Side-chain swaps in a minibinder for a Maribrevibacterium harenarium hydrolase

The starting design was a 69-residue minibinder that laid its first strand alongside a strand of the target, a hydrolase from Maribrevibacterium harenarium. All structures and binding effects described here were computed rather than measured.

Target sequence: MKNFNTQLSLALGVKVTPITLAYMKEMEVDGRRRPPPKLVTLVDEVIAQLPKNAEVVLIGKSMGARIALEIAARIPVKCCIALGFPFHPVGKPEKSRLHHFNGLGNTPCVVFQGNRDKFGDPSWLSGVELPESVTLKWLSGLDHDFQGLKREGYCAVEVMKYLVEEVVPWCTGKIED

Starting design: MEIFSVEAEDKQIFKVYKDGKKLTAIMEIDDDVREMEILELDKNGNVLSSKIISVEEFMKEYGDYIIDD

In silico complex, binder last:
């Protein structure tokens, strides 16, 4: 995410502000790993850091994508961008997390998903209906961390460049009709 | 326009060494419930036992025994 945020900021000419969750900051202070609080607590924490007088674009990766969708259900945001949405826990496909999408209304949401992502692959998604405001974009050969197999010619730099290019129009609102 | 990004892992794994036993605790982040699956492994990595406990119980019993790396 750090390099992605930097490259996206350069492409847009707009600052991309990373939000570090409080439980993660506490770990940096004392060096002790700890479980996160409930999801609603994380959602409230992030909302408190958002400006009240500006258009907001939210970018979330993994659990951060669940947080972003929950925020978009509670306050107006311009767009939600999910990078690797965890549709179900690994190995537990019956435990759907599709409810996070229920509160979007007309808010545009794009999900960038590796087709090898164990948190939700094309087979699992084929039996699923997402709301009209949600666009799903598959990333061929990539896993949950957007990594491909090196012997298949995947390059981290080229994957990063592609993601940034695909995300830009969602941030500006210049999406093809 | 202001752009914010949030990153965190949806699955968390804790390694614990207590009383000569190595345990693996896996946390799935649910909306309403914070629980951990505790796996006891033999020397070959086979699962000897598995149980579900609350995060609070986990931290009380194992919090000081979490090993890093």
């Amino acid at each position: 995410m750090k390099n992605f945020n930097t490259q996206l900021s350069l492409a847009l000419g707009v600052k991309v502000t990373p939000i570090t969750l409080a439980y993660m900051k506490e770990m940096e202070v004392d060096g002790r790993r700890r479980p996160p609080p409930k999801l609603v607590t994380l959602v409230d924490e992030v909302i408190a850091q958002l400006p009240k007088n500006a258009e907001v674009v939210l970018i979330g990766k993994s659990m951060g994508a669940r947080i972003a969708l929950e925020i978009a259900a509670r306050i107006p945001v311009k767009c939600c961008i999910a990078l690797g949405f965890p549709f179900h826990p690994v190995g537990k496909p019956e435990k759907s997390r599709l409810h996070h999408f229920n509160g979007l209304g007309n808010t545009p949401c794009v999900v960038f998903q590796g087709n090898r992502d164990k948190f939700g692959d094309p087979s699992w998604l084929s039996g699923v209906e997402l709301p009209e405001s949600v666009t799903l974009k598959w990333l061929s050969g990539l896993d949950h961390d957007f990594q491909g197999l090196k012997r298949e010619g995947y390059c981290a730099v080229e994957v990063m460049k592609y993601l940034v290019e695909e995300v830009v129009p969602w941030c500006t609102g210049k999406i093809e009709d | 326009m202001e752009i914010f990004s949030v990153e965190a892992e949806d699955k968390q794994i804790f390694k614990v060494y207590k009383d000569g036993k190595k345990l693996t605790a896996i946390m799935e982040i649910d909306d309403d419930v914070r629980e951990m699956e505790i796996l006891e492994l033999d020397k070959n990595g086979n699962v000897l036992s598995s149980k579900i406990i609350s995060v609070e119980e986990f931290m009380k019993e194992y919090g000081d025994y979490i090993i890093d790396d």

Binder residues 2–8 made backbone hydrogen bonds to target E55–M63 on one side and T17 and I19 on the other, setting binder I3, F4 and V6 among nonpolar residues. Beyond the strand, binder D10 formed salt bridges with target R66 and R97. Each variant was compared with its parent, the best design up to that point, and every swap refers to the binder.

1. With V6P and A8R, predicted affinity fell sharply. The variant could not be placed reliably, so its contacts were unknown. Binder V6 had made backbone hydrogen bonds with target I59 and K61. Proline lacks an amide hydrogen and plausibly disrupted that pairing, although arginine beside target M63 may also have fitted poorly.

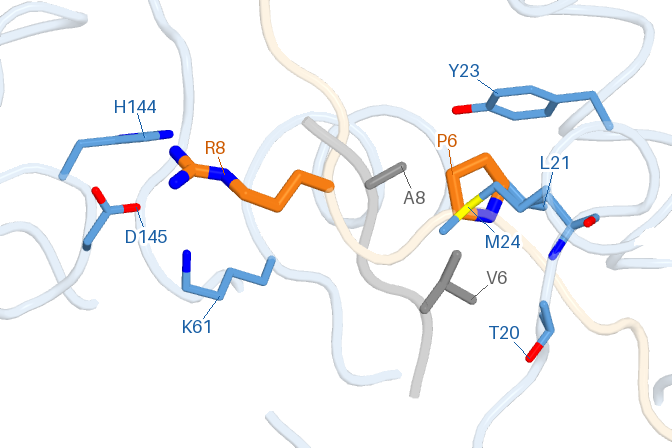
V6P and A8R laid onto the parent's pose near target L21, Y23 and K61, with old side chains gray, new ones orange and target residues blue. These views use one predicted model apiece and draw its polar contacts as dashes; only those that persist from model to model count as bonds in the text.

2. E9K and I13K left predicted binding essentially unchanged. Binder position 9 only grazed the target with either charge. Position 13 bonded to target R33 through its backbone, an interaction that lysine preserved.

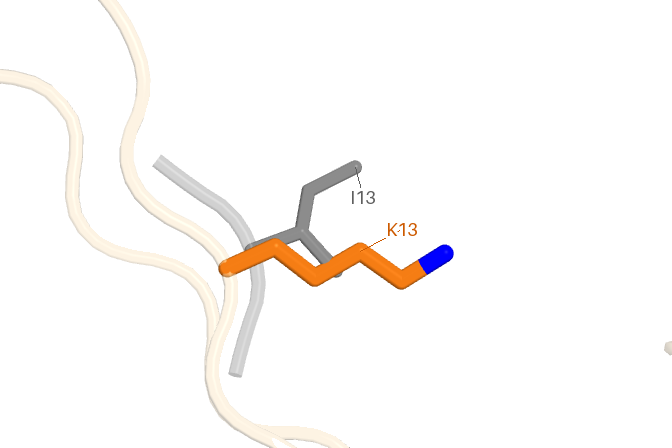
I13K, with no target residue near enough to be drawn.

3. A8G, D10N and D68A were together predicted to be neutral. Binder G8 kept its backbone bond to target M63 but lost the packing. Binder N10 gave up both salt bridges while hydrogen-bonding to target S62 and R66. Those bonds, and a new salt bridge from binder E9 to target R33, may have compensated.

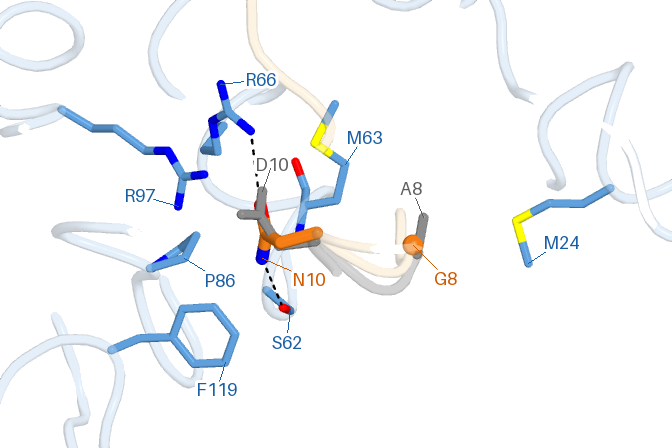
D10N and A8G among target S62, M63, R66 and R97.

4. The calculation disfavored V6F, E9Q and R34E. Binder F6 reached target I67 and A68, but its ring may have crowded the site. Binder E34 lost arginine's hydrogen bond to the target P36 backbone, and binder D10 lost contact with target S62 and F119, so several causes were possible.

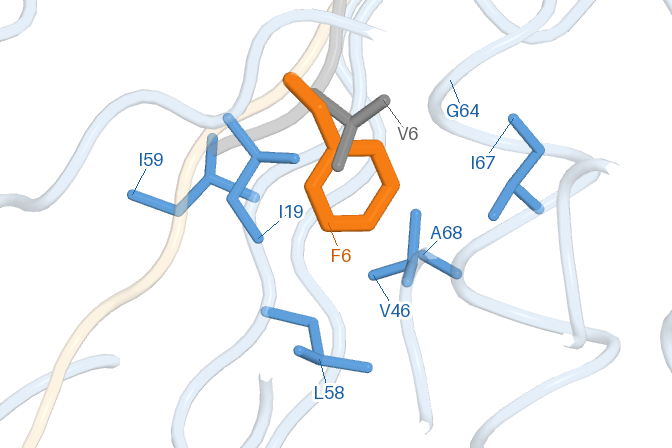
V6F beside target I19, V46, I67 and A68.

5. E2R, E7R and I13F reduced predicted binding. Binder position 2 lost its packing against target A54, position 7 left target K61, and position 13 no longer bonded to target R33. Putting arginine in place of glutamate near a lysine may also have been electrostatically costly.

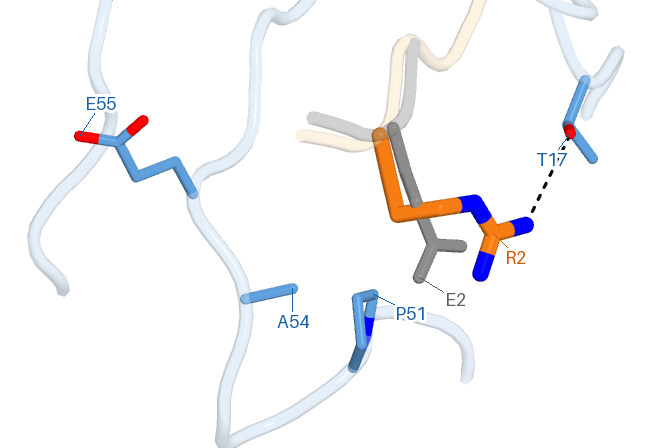
E2R near target P51, A54 and E55.

6. The predicted effect of S5D, E7R and I66L was negative. Binder D5 still hydrogen-bonded to target N5, while binder R7 moved from target M1 and K61 to P18 and I19. Backbone bonds to target K61 and M63 disappeared, suggesting that the end of the strand had loosened.

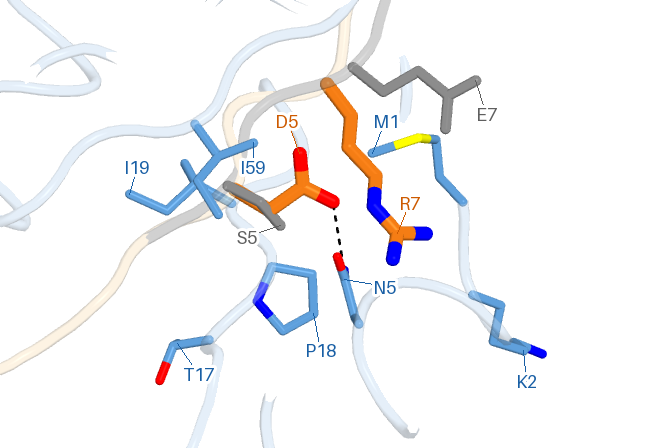
S5D and E7R near target M1, N5, P18 and I19.

7. With S5T and V6L, predicted affinity held about level. Binder T5 kept the hydrogen bond to target N5 and added packing, while binder L6 extended to target I67 and A68. The extra contacts brought no clear advantage, and the starting design remained the parent.

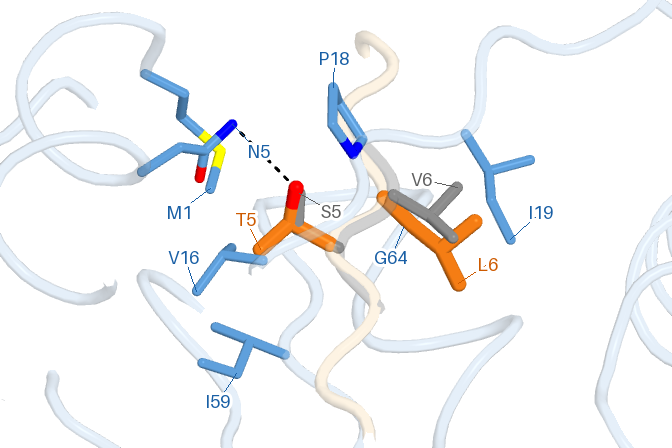
V6L and S5T with target N5, I19, I59 and G64.

8. A8L and R34Q improved predicted binding, and this variant became the parent. Binder A8 had touched only target M63, whereas leucine also reached target L21 and Y23. Binder Q34 retained the contacts of arginine. Better filling of the nonpolar patch was the likelier explanation, though removing a positive charge near target K38 could have helped.

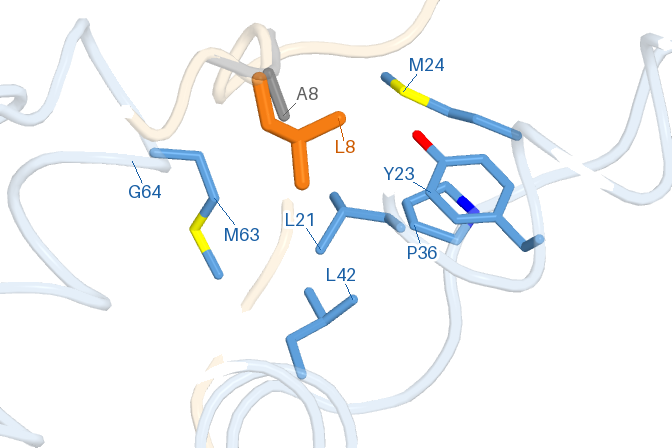
A8L among target L21, Y23, M24 and M63.

9. I3V and E7I were predicted to be strongly deleterious. The shorter binder V3 no longer reached target V14 or C171, and binder I7 lost target M1. Binder L8 also parted from target Y23. An underfilled hydrophobic site, the loss of an acid beside target K61, or both could have been responsible.

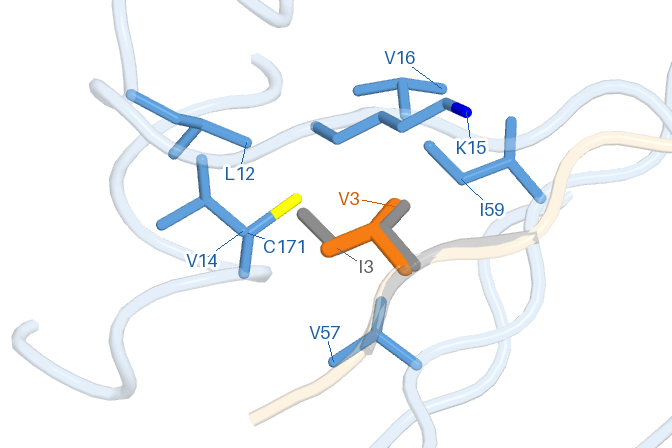
I3V among target V14, V16, V57, I59 and C171.

10. Predicted affinity fell with E2L and E9L. Binder L2 kept the contacts of glutamate, and L9 removed a negative charge close to target D145. Binder E28 lost a salt bridge to target K92, but otherwise the contacts did little to explain the decline.

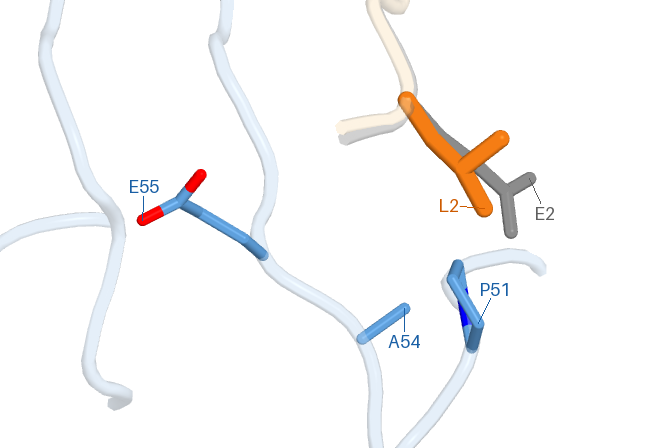
E2L beside target P51, A54 and E55.

11. F4Y with E9T was disfavored by the calculation. Binder F4 had nestled among target T17, I19, L50, P51 and V56. Tyrosine lost the last of these, perhaps because its hydroxyl suited the nonpolar pocket poorly. Binder T9 made little contact, while neighboring L8 and D10 each lost some packing.

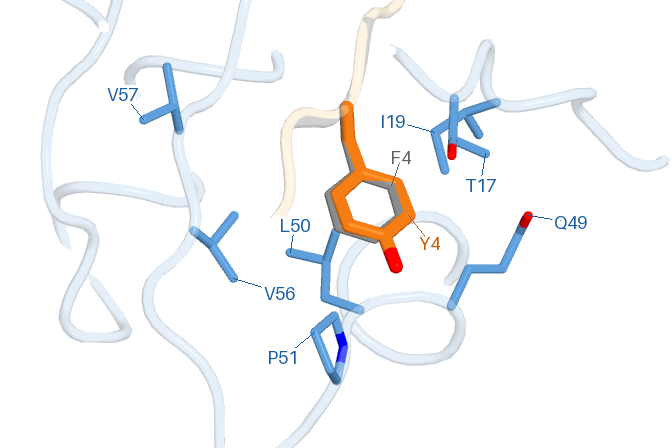
F4Y among target I19, L50, P51 and V56.

12. Predicted binding was reduced by F4L and Q12N. Binder L4 stayed in the pocket but no longer reached target T17, and binder N12 lost glutamine's contact with target P36. Both side chains had become smaller, so either may have left target surface uncovered.

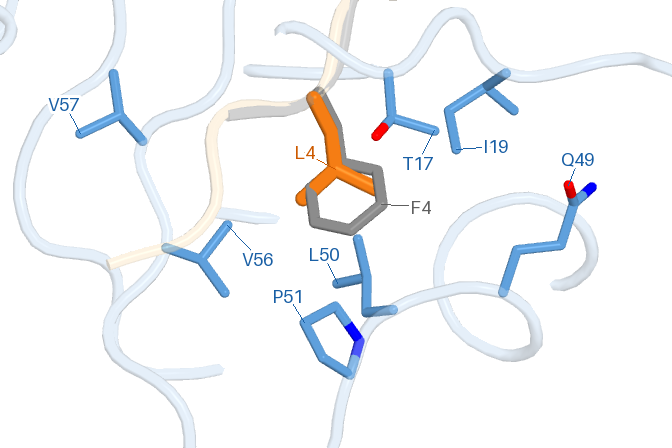
F4L among target T17, I19, L50 and V56.

13. S5M, V6T and L8Y had a negative predicted effect. Binder M5 lost serine's hydrogen bond to target N5. Binder T6 and Y8 gained bonds to the target backbone, at G64 and at I19 and L21 respectively, but these may not have repaid the cost of bringing hydroxyls into largely nonpolar surroundings.

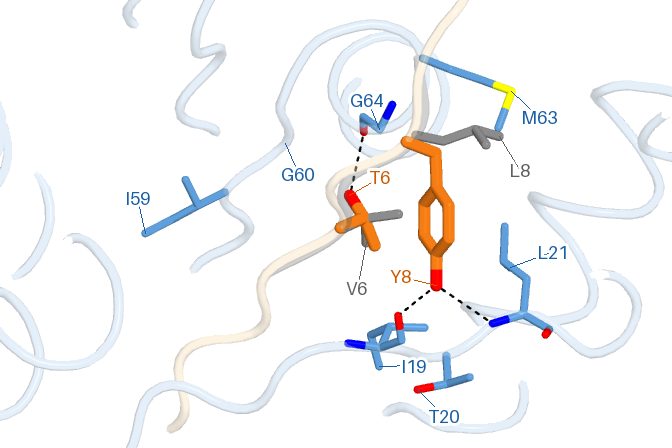
L8Y and V6T near target I19, L21, M63 and G64.

14. With V6L, I29P and M36L, predicted affinity rose, and all three swaps were carried forward. Binder L6 added packing against target I67 and A68. Binder P29 stayed against target M63 and may have stiffened its loop, while binder L36 only brushed target P35. V6L had also been part of the neutral variant 7, so it could not be given sole credit.

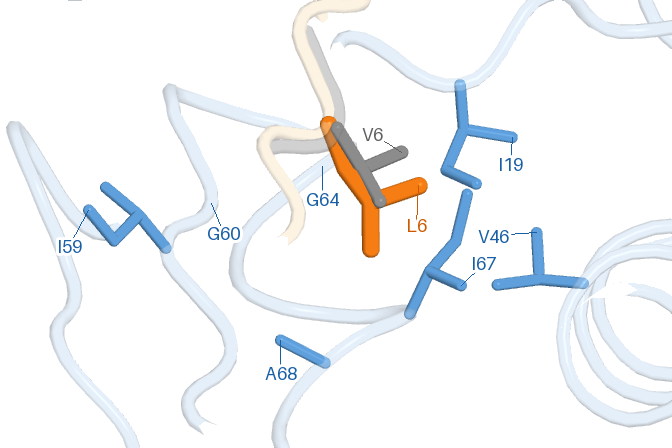
V6L among target I19, V46, G64, I67 and A68.

15. M27F, E28N and D68P were predicted to be beneficial and produced the next parent. Binder F27 covered target P35 and P36, where methionine had met only P35. Aromatic rings stack well on proline, which may account for the gain. Binder N28 kept target P89 but lost a hydrogen bond to V90, and binder P68 made no lasting contact.

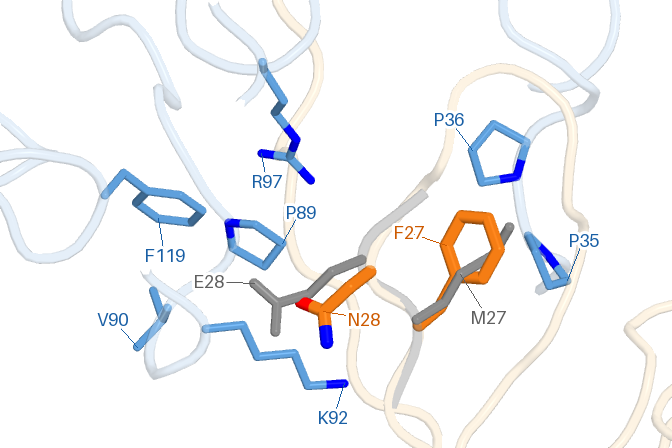
E28N and M27F near target P35, P36, P89 and V90.

16. E7V, K11I and N28M lowered predicted affinity. Binder V7 still touched target M1 and K61, binder I11 still met target F119, and binder M28 added target V90. The contacts did not explain the result, though replacing three polar side chains with nonpolar ones may have carried a cost.

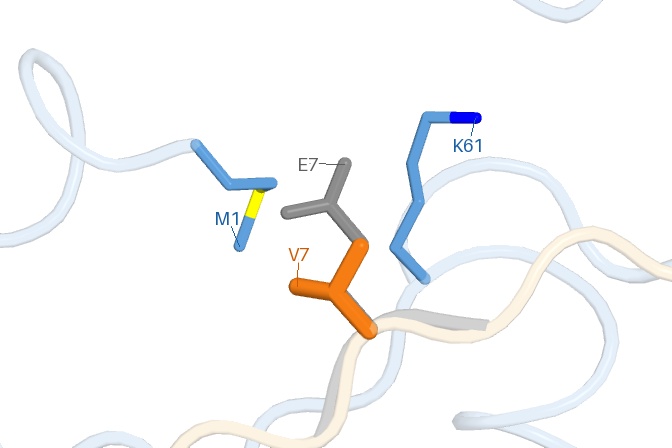
E7V beside target M1 and K61.

17. L6Q, K11R and F27Y were predicted to be neutral, so the parent was kept. Binder Q6 preserved the strand pairing but lost most of leucine's packing. Binder R11 gained target V90, possibly offsetting that loss, and binder Y27 lay against target P35 and P36 as phenylalanine had.

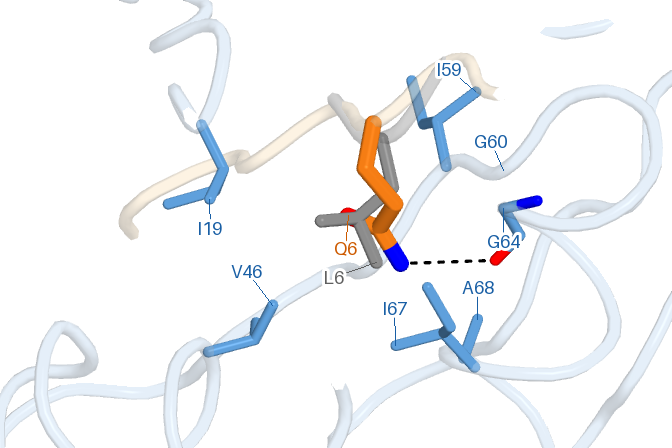
L6Q among target I19, V46, G64 and I67.

18. M1Q, D10N and D64E greatly reduced predicted binding. Binder Q1 traded nonpolar packing for hydrogen bonds to target K78 and C171. Binder N10 lost the salt bridges to target R66 and R97 and, unlike in variant 3, kept almost no contact. Binder E64 lost the salt bridge to target R32. The losses probably compounded, since D10N had been tolerated in another setting.

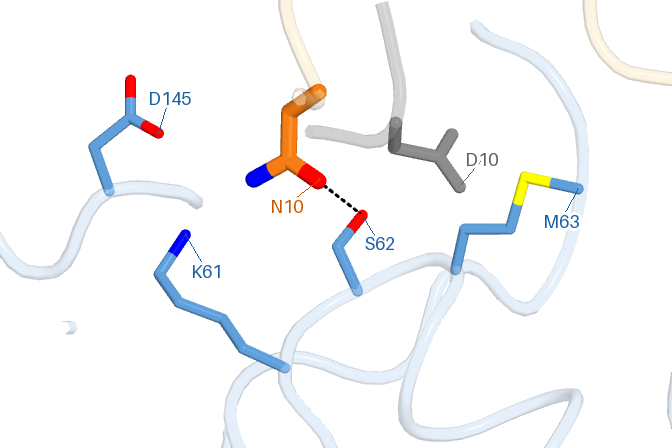
D10N near target K61, S62 and M63, with the parent laid onto the variant's pose.

The best design overall was variant 15, which carried V6L, A8L, M27F, E28N, I29P, R34Q, M36L and D68P. Its predicted binding was much improved over the start, and its interface was modelled with confidence.

Final design: MEIFSLELEDKQIFKVYKDGKKLTAIFNPDDDVQELEILELDKNGNVLSSKIISVEEFMKEYGDYIIPD

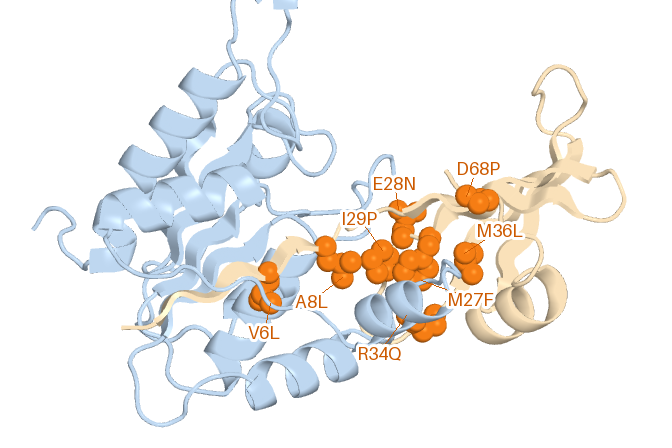
The final complex, with the target pale blue, the binder pale orange and side chains that differ from the start as orange spheres.

Against this target, the predictions favored a binder whose first strand paired along both edges and filled the adjoining nonpolar sites, with isoleucine at position 3, phenylalanine at 4 and leucine at 6 and 8. Position 6 had some latitude, since valine and glutamine also served. Serine or threonine at binder position 5 maintained the hydrogen bond to target N5. Outside the strand, the favored design placed an aromatic ring at position 27 over target P35 and P36, and proline at 29 against target M63. Its acids met target arginines: binder D10 paired with R66 and R97, D31 with R66, and D64 with R32.

The calculation disfavored variants with a smaller side chain at binder position 3 or 4, tyrosine at 4 or 8, or proline, phenylalanine or threonine at 6. It also disfavored every variant that replaced binder E2 or E7, and the one that changed M1, D10 and D64 together. Because swaps always came in groups, these preferences for single positions remained inferences.